Scientist: The target is glycine cleavage system H protein from a Planctomycetota bacterium.

Target sequence: MTQHYLPTHEWARQDGATVTIGLSAFAAGEVGEVIHVQLPDVGTKVARGKACAEIESVKSVNDYYSPVDGEVVEVNEAVKANPELLNSDPAGKGWFVKVKPTSAKPLDGLMNEADYQKQIRK

Starting binder: SIREYRRQLAAAERNFDRVLQQLRAVRRKMKRAAAEGASEGEQRELAEQEAKLINLLRELMDAIIDMIEQIEELQ

Predicted structure:
Amino acid sequence: MTQHYLPTHEWARQDGATVTIGLSAFAAGEVGEVIHVQLPDVGTKVARGKACAEIESVKSVNDYYSPVDGEVVEVNEAVKANPELLNSDPAGKGWFVKVKPTSAKPLDGLMNEADYQKQIRK
Amino acid sequence: SIREYRRQLAAAERNFDRVLQQLRAVRRKMKRAAAEGASEGEQRELAEQEAKLINLLRELMDAIIDMIEQIEELQ
């Protein structure tokens, strides 16, 4: 399963009937050491490009924008309890929430890995 | 903007408090570990956690001071 991205560095990966979303390794490095993540609750409606979470680091607080449309069905309690997982394993254990998408093709229109890597190399 | 700097300042202050509480918890664990004769490895891990949290507090204090200065310059 490959990740797709918003230009603002949020990733999405389809895992069967749900879409998992998180923050890219590049952005996790740029924000610095993460102290707190504020994630939406199960049942929250999310929309592509709209803020749905916050990432608080030693450097700053940053909005997190949903890469997909849908409803939150699972929240990663581990990253809430141990926010440094976002720095150490952003694509794995540092995932944010799982979304039940409202579209049959929830990743359409997002950047694939190759295009994302070109953006961050600039 | 002043509004964005104040948002950033408020977050830094909350995070300072969170890290301070974590530091206090680690120090309680260190005291127990010493009293119970925990291994050198276990005590070393706790000391590393303490050192990291102290460094985070220094970084947060620096960020807080900088944000206060930025807000004052914009007023």
């Amino acid at each position: 399963m490959t990740q797709h991205y918003l230009p603002t560095h949020e990733w999405a990966r389809q895992d069967g009937a749900t879409v998992t979303i998180g923050l890219s390794a590049f952005a996790a490095g740029e924000v610095g050491e993460v102290i707190h993540v504020q994630l939406p609750d199960v049942g929250t409606k999310v929309a592509r490009g709209k803020a749905c979470a916050e990432i608080e680091s030693v450097k700053s607080v940053n909005d997190y924008y949903s890469p997909v449309d849908g409803e939150v069905v699972e929240v990663n309690e581990a990253v809430k309890a141990n926010p440094e997982l976002l720095n150490s394993d952003p694509a794995g254990k540092g995932w944010f929430v799982k979304v039940k998408p409202t579209s049959a093709k929830p990743l359409d229109g997002l950047m694939n890995e190759a295009d994302y890597q070109k953006q961050i190399r600039k | 903007s002043i509004r964005e700097y104040r948002r950033q300042l408020a977050a830094a202050e909350r995070n300072f408090d969170r890290v301070l509480q974590q530091l206090r918890a680690v120090r309680r664990k260190m005291k127990r570990a010493a009293a119970e004769g925990a291994s050198e490895g276990e005590q070393r891990e706790l000391a590393e956690q303490e050192a990291k949290l102290i460094n985070l507090l220094r970084e947060l204090m620096d960020a807080i001071i900088d944000m206060i200065e930025q807000i004052e310059e914009l007023q």

Colleague: All the structures and binding effects we discuss are computed predictions, not measurements.

Scientist: What does p.Ala63Arg do, in the binder's second helix?

Colleague: Computed binding goes up, and this candidate becomes the parent for further mutations. Alanine only grazes target Val58, while the longer arginine rests against target Lys59 and hydrogen-bonds to its backbone.

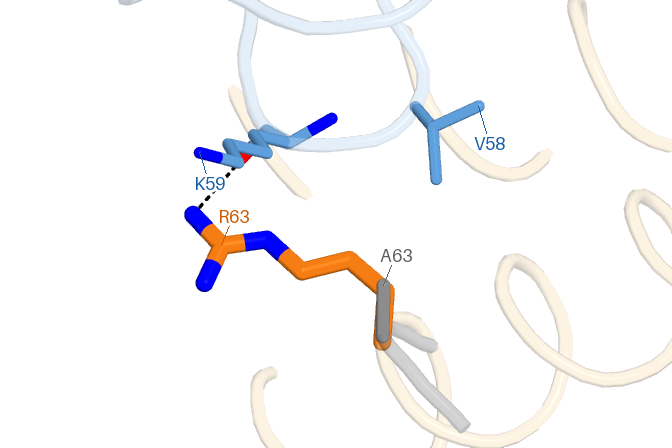
Binder p.Ala63Arg beside target Val58 and Lys59, with the old side chain gray, the new one orange and target residues blue. Throughout, dashed lines are the polar contacts of just the one model drawn; the text counts only contacts that most of the models share.

Scientist: And p.Arg18Phe, in the first helix?

Colleague: It underperforms badly in silico. Arginine lies against target Ile35 and His36 and forms a salt bridge with target Glu56. Phenylalanine cannot pair with that acid, and the model finds no reliable placement for this binder.

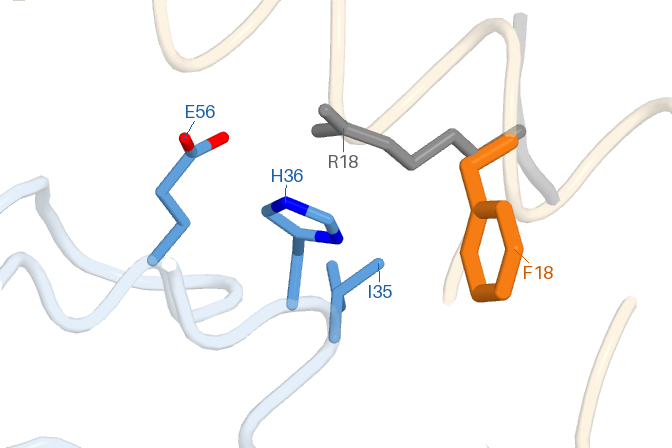
Binder p.Arg18Phe overlaid on the parent's pose, with target Ile35, His36 and Glu56.

Scientist: What about p.Gln22Arg, one turn along?

Colleague: The predicted effect is strongly positive, so this becomes the parent. Glutamine makes no lasting contact, whereas arginine hydrogen-bonds to the backbone of target Ile35, probably thanks to its longer reach.

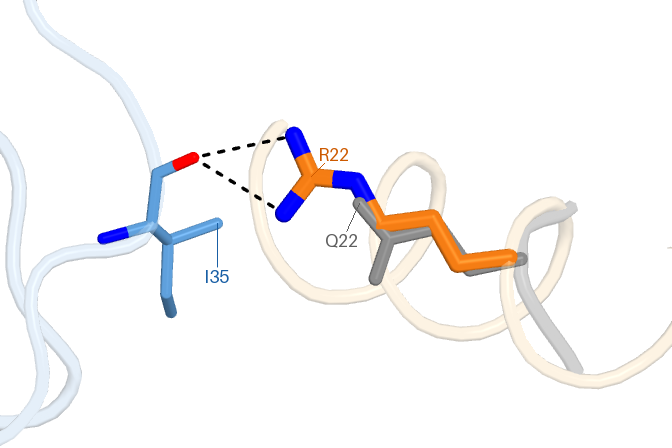
Binder p.Gln22Arg beside target Ile35.

Scientist: How does p.Leu60Met fare, in the second helix?

Colleague: Computed binding goes down sharply. Leucine touches both Ile35 and Val58 of the target, and methionine keeps only Val58. Both side chains are hydrophobic, so leucine's branched shape seems to matter.

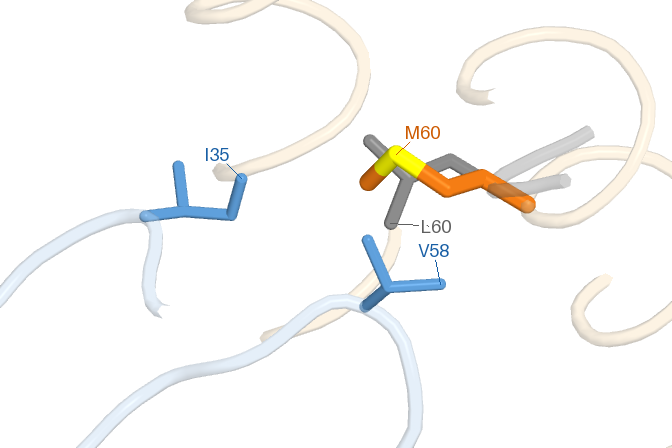
Binder p.Leu60Met with target Ile35 and Val58.

Scientist: Back in the first helix, what happens with p.Asn15Arg?

Colleague: That candidate is much less likely to bind, by the model. Asparagine sits against target Ile35 and hydrogen-bonds to target Glu56. Arginine might be too large here, though no dependable arrangement emerges to confirm that.

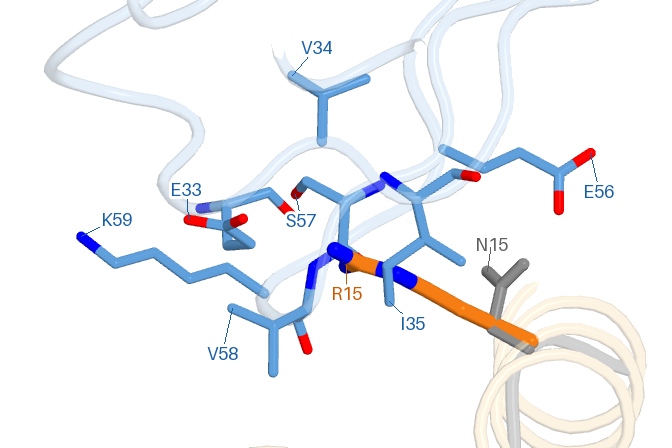
Binder p.Asn15Arg overlaid on the parent's pose, near target residues including Ile35 and Glu56.

Scientist: And p.Arg18Ile?

Colleague: It is predicted to destabilize the complex greatly. Isoleucine still touches target Ile35 but loses target His36 and the Glu56 salt bridge. Binder Arg63 gains a hydrogen bond to the target's Val58 backbone, apparently too little compensation. Both replacements suggest that hydrophobic contact alone is insufficient at position 18.

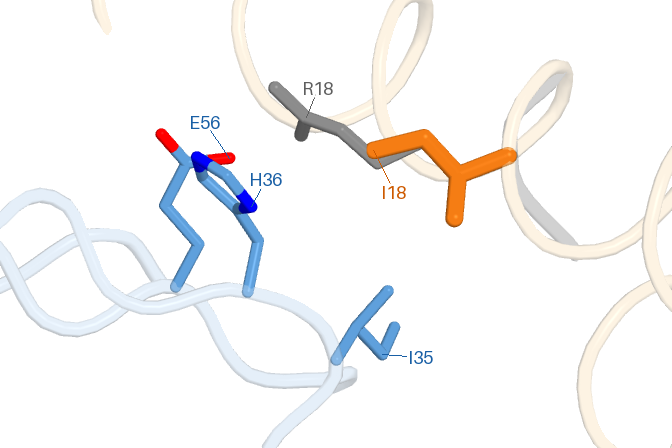
Binder p.Arg18Ile with target Ile35, His36 and Glu56.

Scientist: What does p.Gln8Lys do, earlier in that helix?

Colleague: The predicted effect is strongly negative. Glutamine touches target Ser60 and hydrogen-bonds to the backbone of target Val61, while lysine holds no steady contact. Binder Arg7 and Ala11 also lose target Val61, Arg7 loses its salt bridge to target Asp63, and binder Glu59 approaches the like-charged target Glu33.

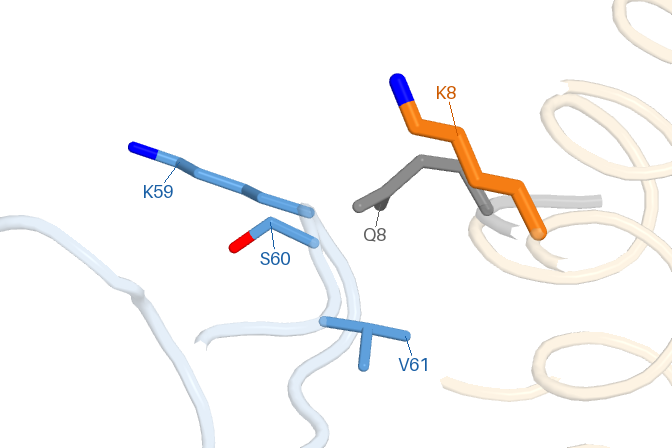
Binder p.Gln8Lys with target Lys59, Ser60 and Val61.

Scientist: How about p.Asn15Met?

Colleague: Computed binding goes down steeply. Methionine lacks the amide that donates a hydrogen bond to target Glu56. That is a plausible cause, but the binder's placement is too uncertain to show new contacts.

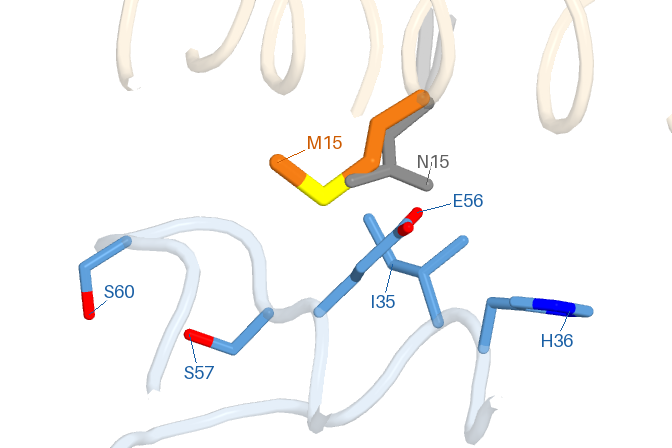
Binder p.Asn15Met near target residues including Ile35, His36 and Glu56.

Scientist: And p.Gln8Tyr?

Colleague: It performs about the same in silico, so the parent stays. Tyrosine lies along target Val58, Lys59 and Ser60, and bonds to the backbone of target Val58 instead of Val61. This may offset changes elsewhere: binder Ala11 loses target Val61, binder Leu60 loses target Val58, and binder Glu59 nears target Glu33.

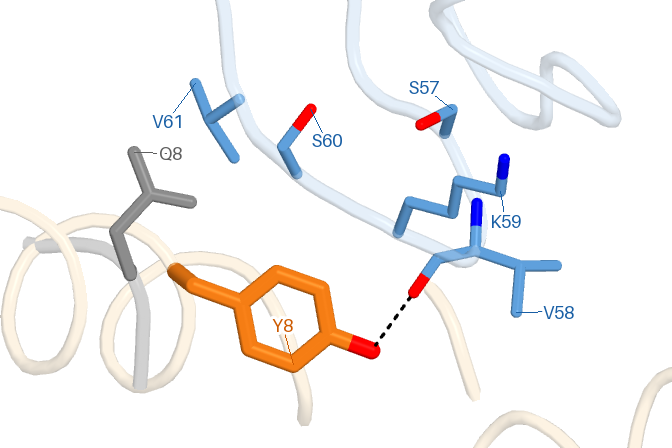
Binder p.Gln8Tyr beside the target stretch from Ser57 to Val61.

Scientist: What comes of p.Arg14Met, also in the first helix?

Colleague: By the model, it is less likely to bind. Arginine's salt bridge to target Glu56 disappears, and neutral methionine finds no steady partner, suggesting that the charge matters. Binder Gln8 gains contact with target Val61, while binder Lys52 loses a salt bridge to target Glu84.

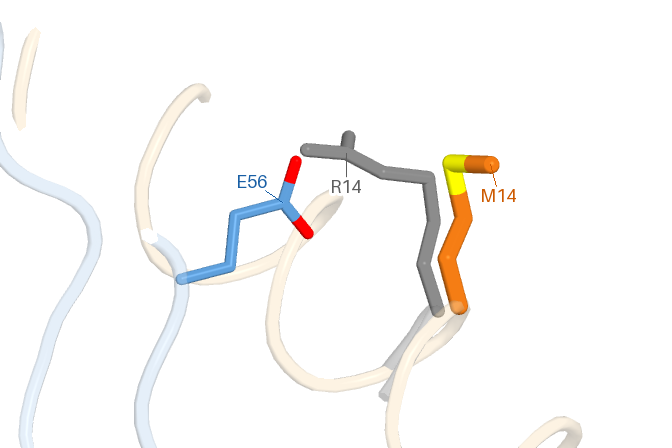
Binder p.Arg14Met beside target Glu56.

Scientist: And p.Arg7Val, near that helix's beginning?

Colleague: This one underperforms by a wide margin in silico. Arginine bridges to the target's Glu54 and Asp63 and leans on its Val61. Short, uncharged valine keeps none of that, and the bridge from binder Lys52 to target Glu84 also goes.

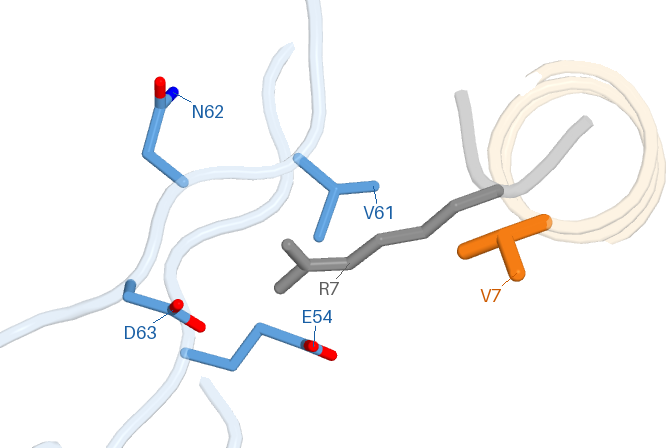
Binder p.Arg7Val with target Glu54, Val61, Asn62 and Asp63.

Scientist: What does p.Arg22Tyr do?

Colleague: It is predicted to destabilize the complex. Tyrosine only brushes target Ile35, so the loss of arginine's hydrogen bond to that backbone is the likely cost.

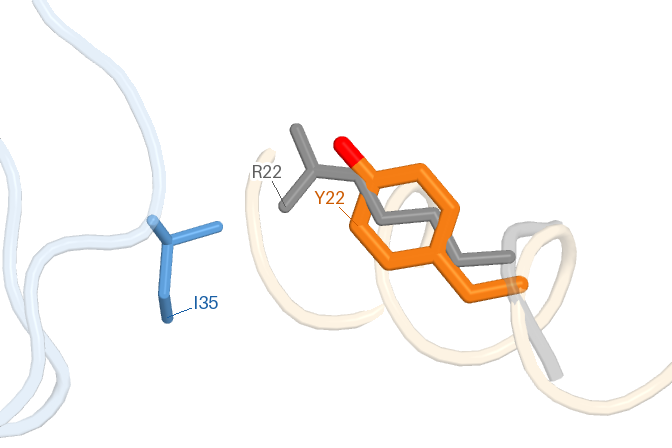
Binder p.Arg22Tyr beside target Ile35.

Scientist: How does p.Asn15Ile compare?

Colleague: Its predicted effect is heavily negative, and the model cannot place the binder with confidence. Isoleucine is close to asparagine in size but cannot hydrogen-bond to target Glu56, hinting that polarity matters as well as length.

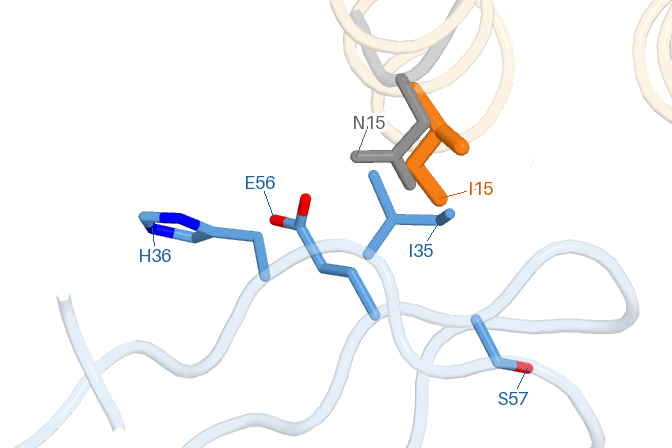
Binder p.Asn15Ile with target Ile35, His36, Glu56 and Ser57.

Scientist: What about p.Glu59Thr, in the second helix?

Colleague: Computed binding is essentially unchanged, and the parent stays. Either side chain rests on target Val58, so that contact seems not to need a charge. Binder Lys52 loses its bridge to target Glu84 here too, suggesting that it contributes little.

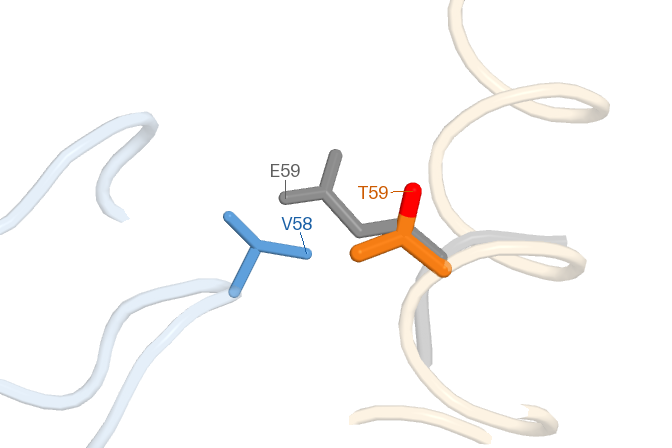
Binder p.Glu59Thr beside target Val58.

Scientist: And p.Asn15Lys?

Colleague: The model rates it far less likely to bind, and gives no trustworthy arrangement. Lysine could in principle pair with target Glu56, but charge apparently cannot replace asparagine's compact, hydrogen-bonded fit beside target Ile35.

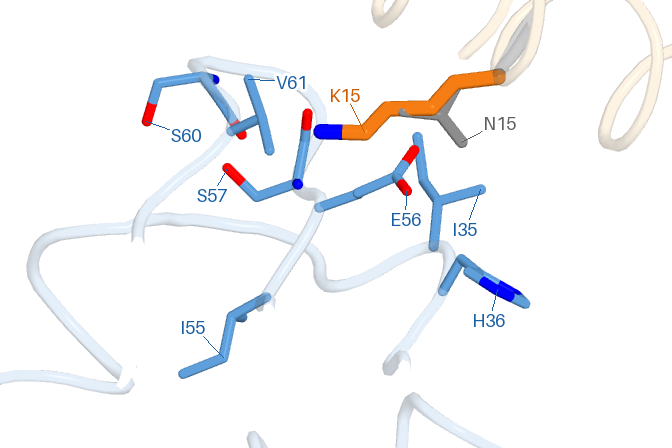
Binder p.Asn15Lys overlaid on the parent's pose, near target residues including Ile35 and Glu56.

Scientist: What happens with p.Arg63Val?

Colleague: It outperforms the parent in silico and is carried forward. Arginine's hydrogen bond to the backbone of target Lys59 is lost, and valine only skims target Val58 and Lys59. The contacts do not explain the gain.

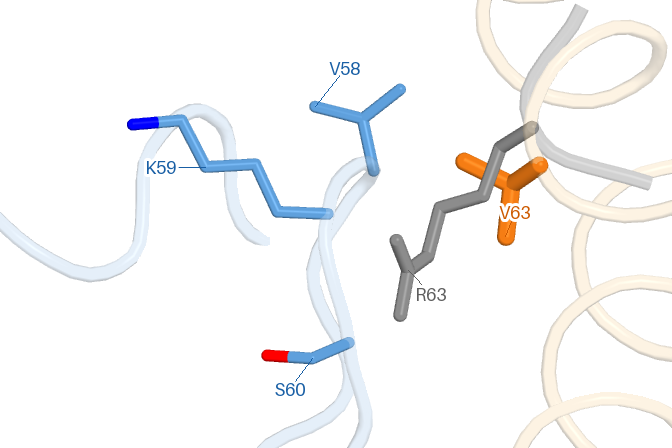
Binder p.Arg63Val with target Val58, Lys59 and Ser60.

Scientist: And p.Gln8Glu?

Colleague: Computed binding goes down. Glutamate keeps the contact with target Ser60 and the backbone hydrogen bond to target Val61, although binder Leu56 loses target Val58. An added negative charge may suit this acidic surface poorly, but the contacts leave the cause unclear.

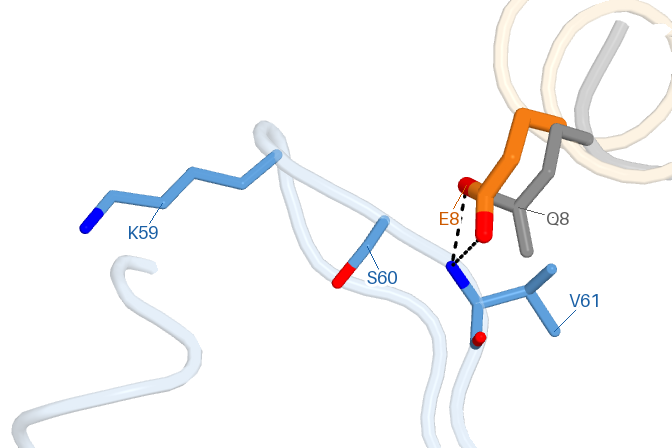
Binder p.Gln8Glu with target Lys59, Ser60 and Val61.

Scientist: Which candidate ranks highest overall?

Colleague: The one carrying p.Gln22Arg and p.Ala63Val relative to the start. By the model it is far more likely to bind than the starting binder, and its interface is predicted with confidence.

Its sequence: SIREYRRQLAAAERNFDRVLQRLRAVRRKMKRAAAEGASEGEQRELAEQEAKLINLLRELMDVIIDMIEQIEELQ

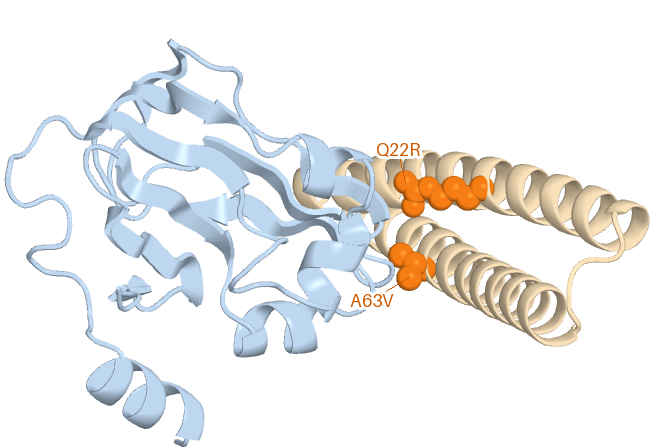
The final complex, with the target pale blue, the binder pale orange, and binder Arg22 and Val63 as orange spheres.

Scientist: So what does this target want from a binder?

Colleague: The predictions favor arginines on the first helix facing the target's acidic strands: binder Arg7 against target Glu54 and Asp63, and binder Arg14 and Arg18 against target Glu56. They favor compact, polar asparagine at binder position 15, and a neutral residue able to bond to the target backbone, glutamine or tyrosine, at 8. Arginine is preferred at 22, although its hydrogen bond is not among the final design's steady contacts.

Hydrophobic contacts surround these, with binder Ala11 on target Val61, binder Val19 and Leu60 on target Ile35, and binder Leu56 and Leu60 on target Val58. Binder position 59 tolerates threonine, and valine leads the residues tried at 63 for no evident reason.

On the binder, the predictions argue against hydrophobic replacements for the arginines at 7, 14 and 18, long or nonpolar side chains at 15, a charge of either sign at 8, and methionine in place of Leu60.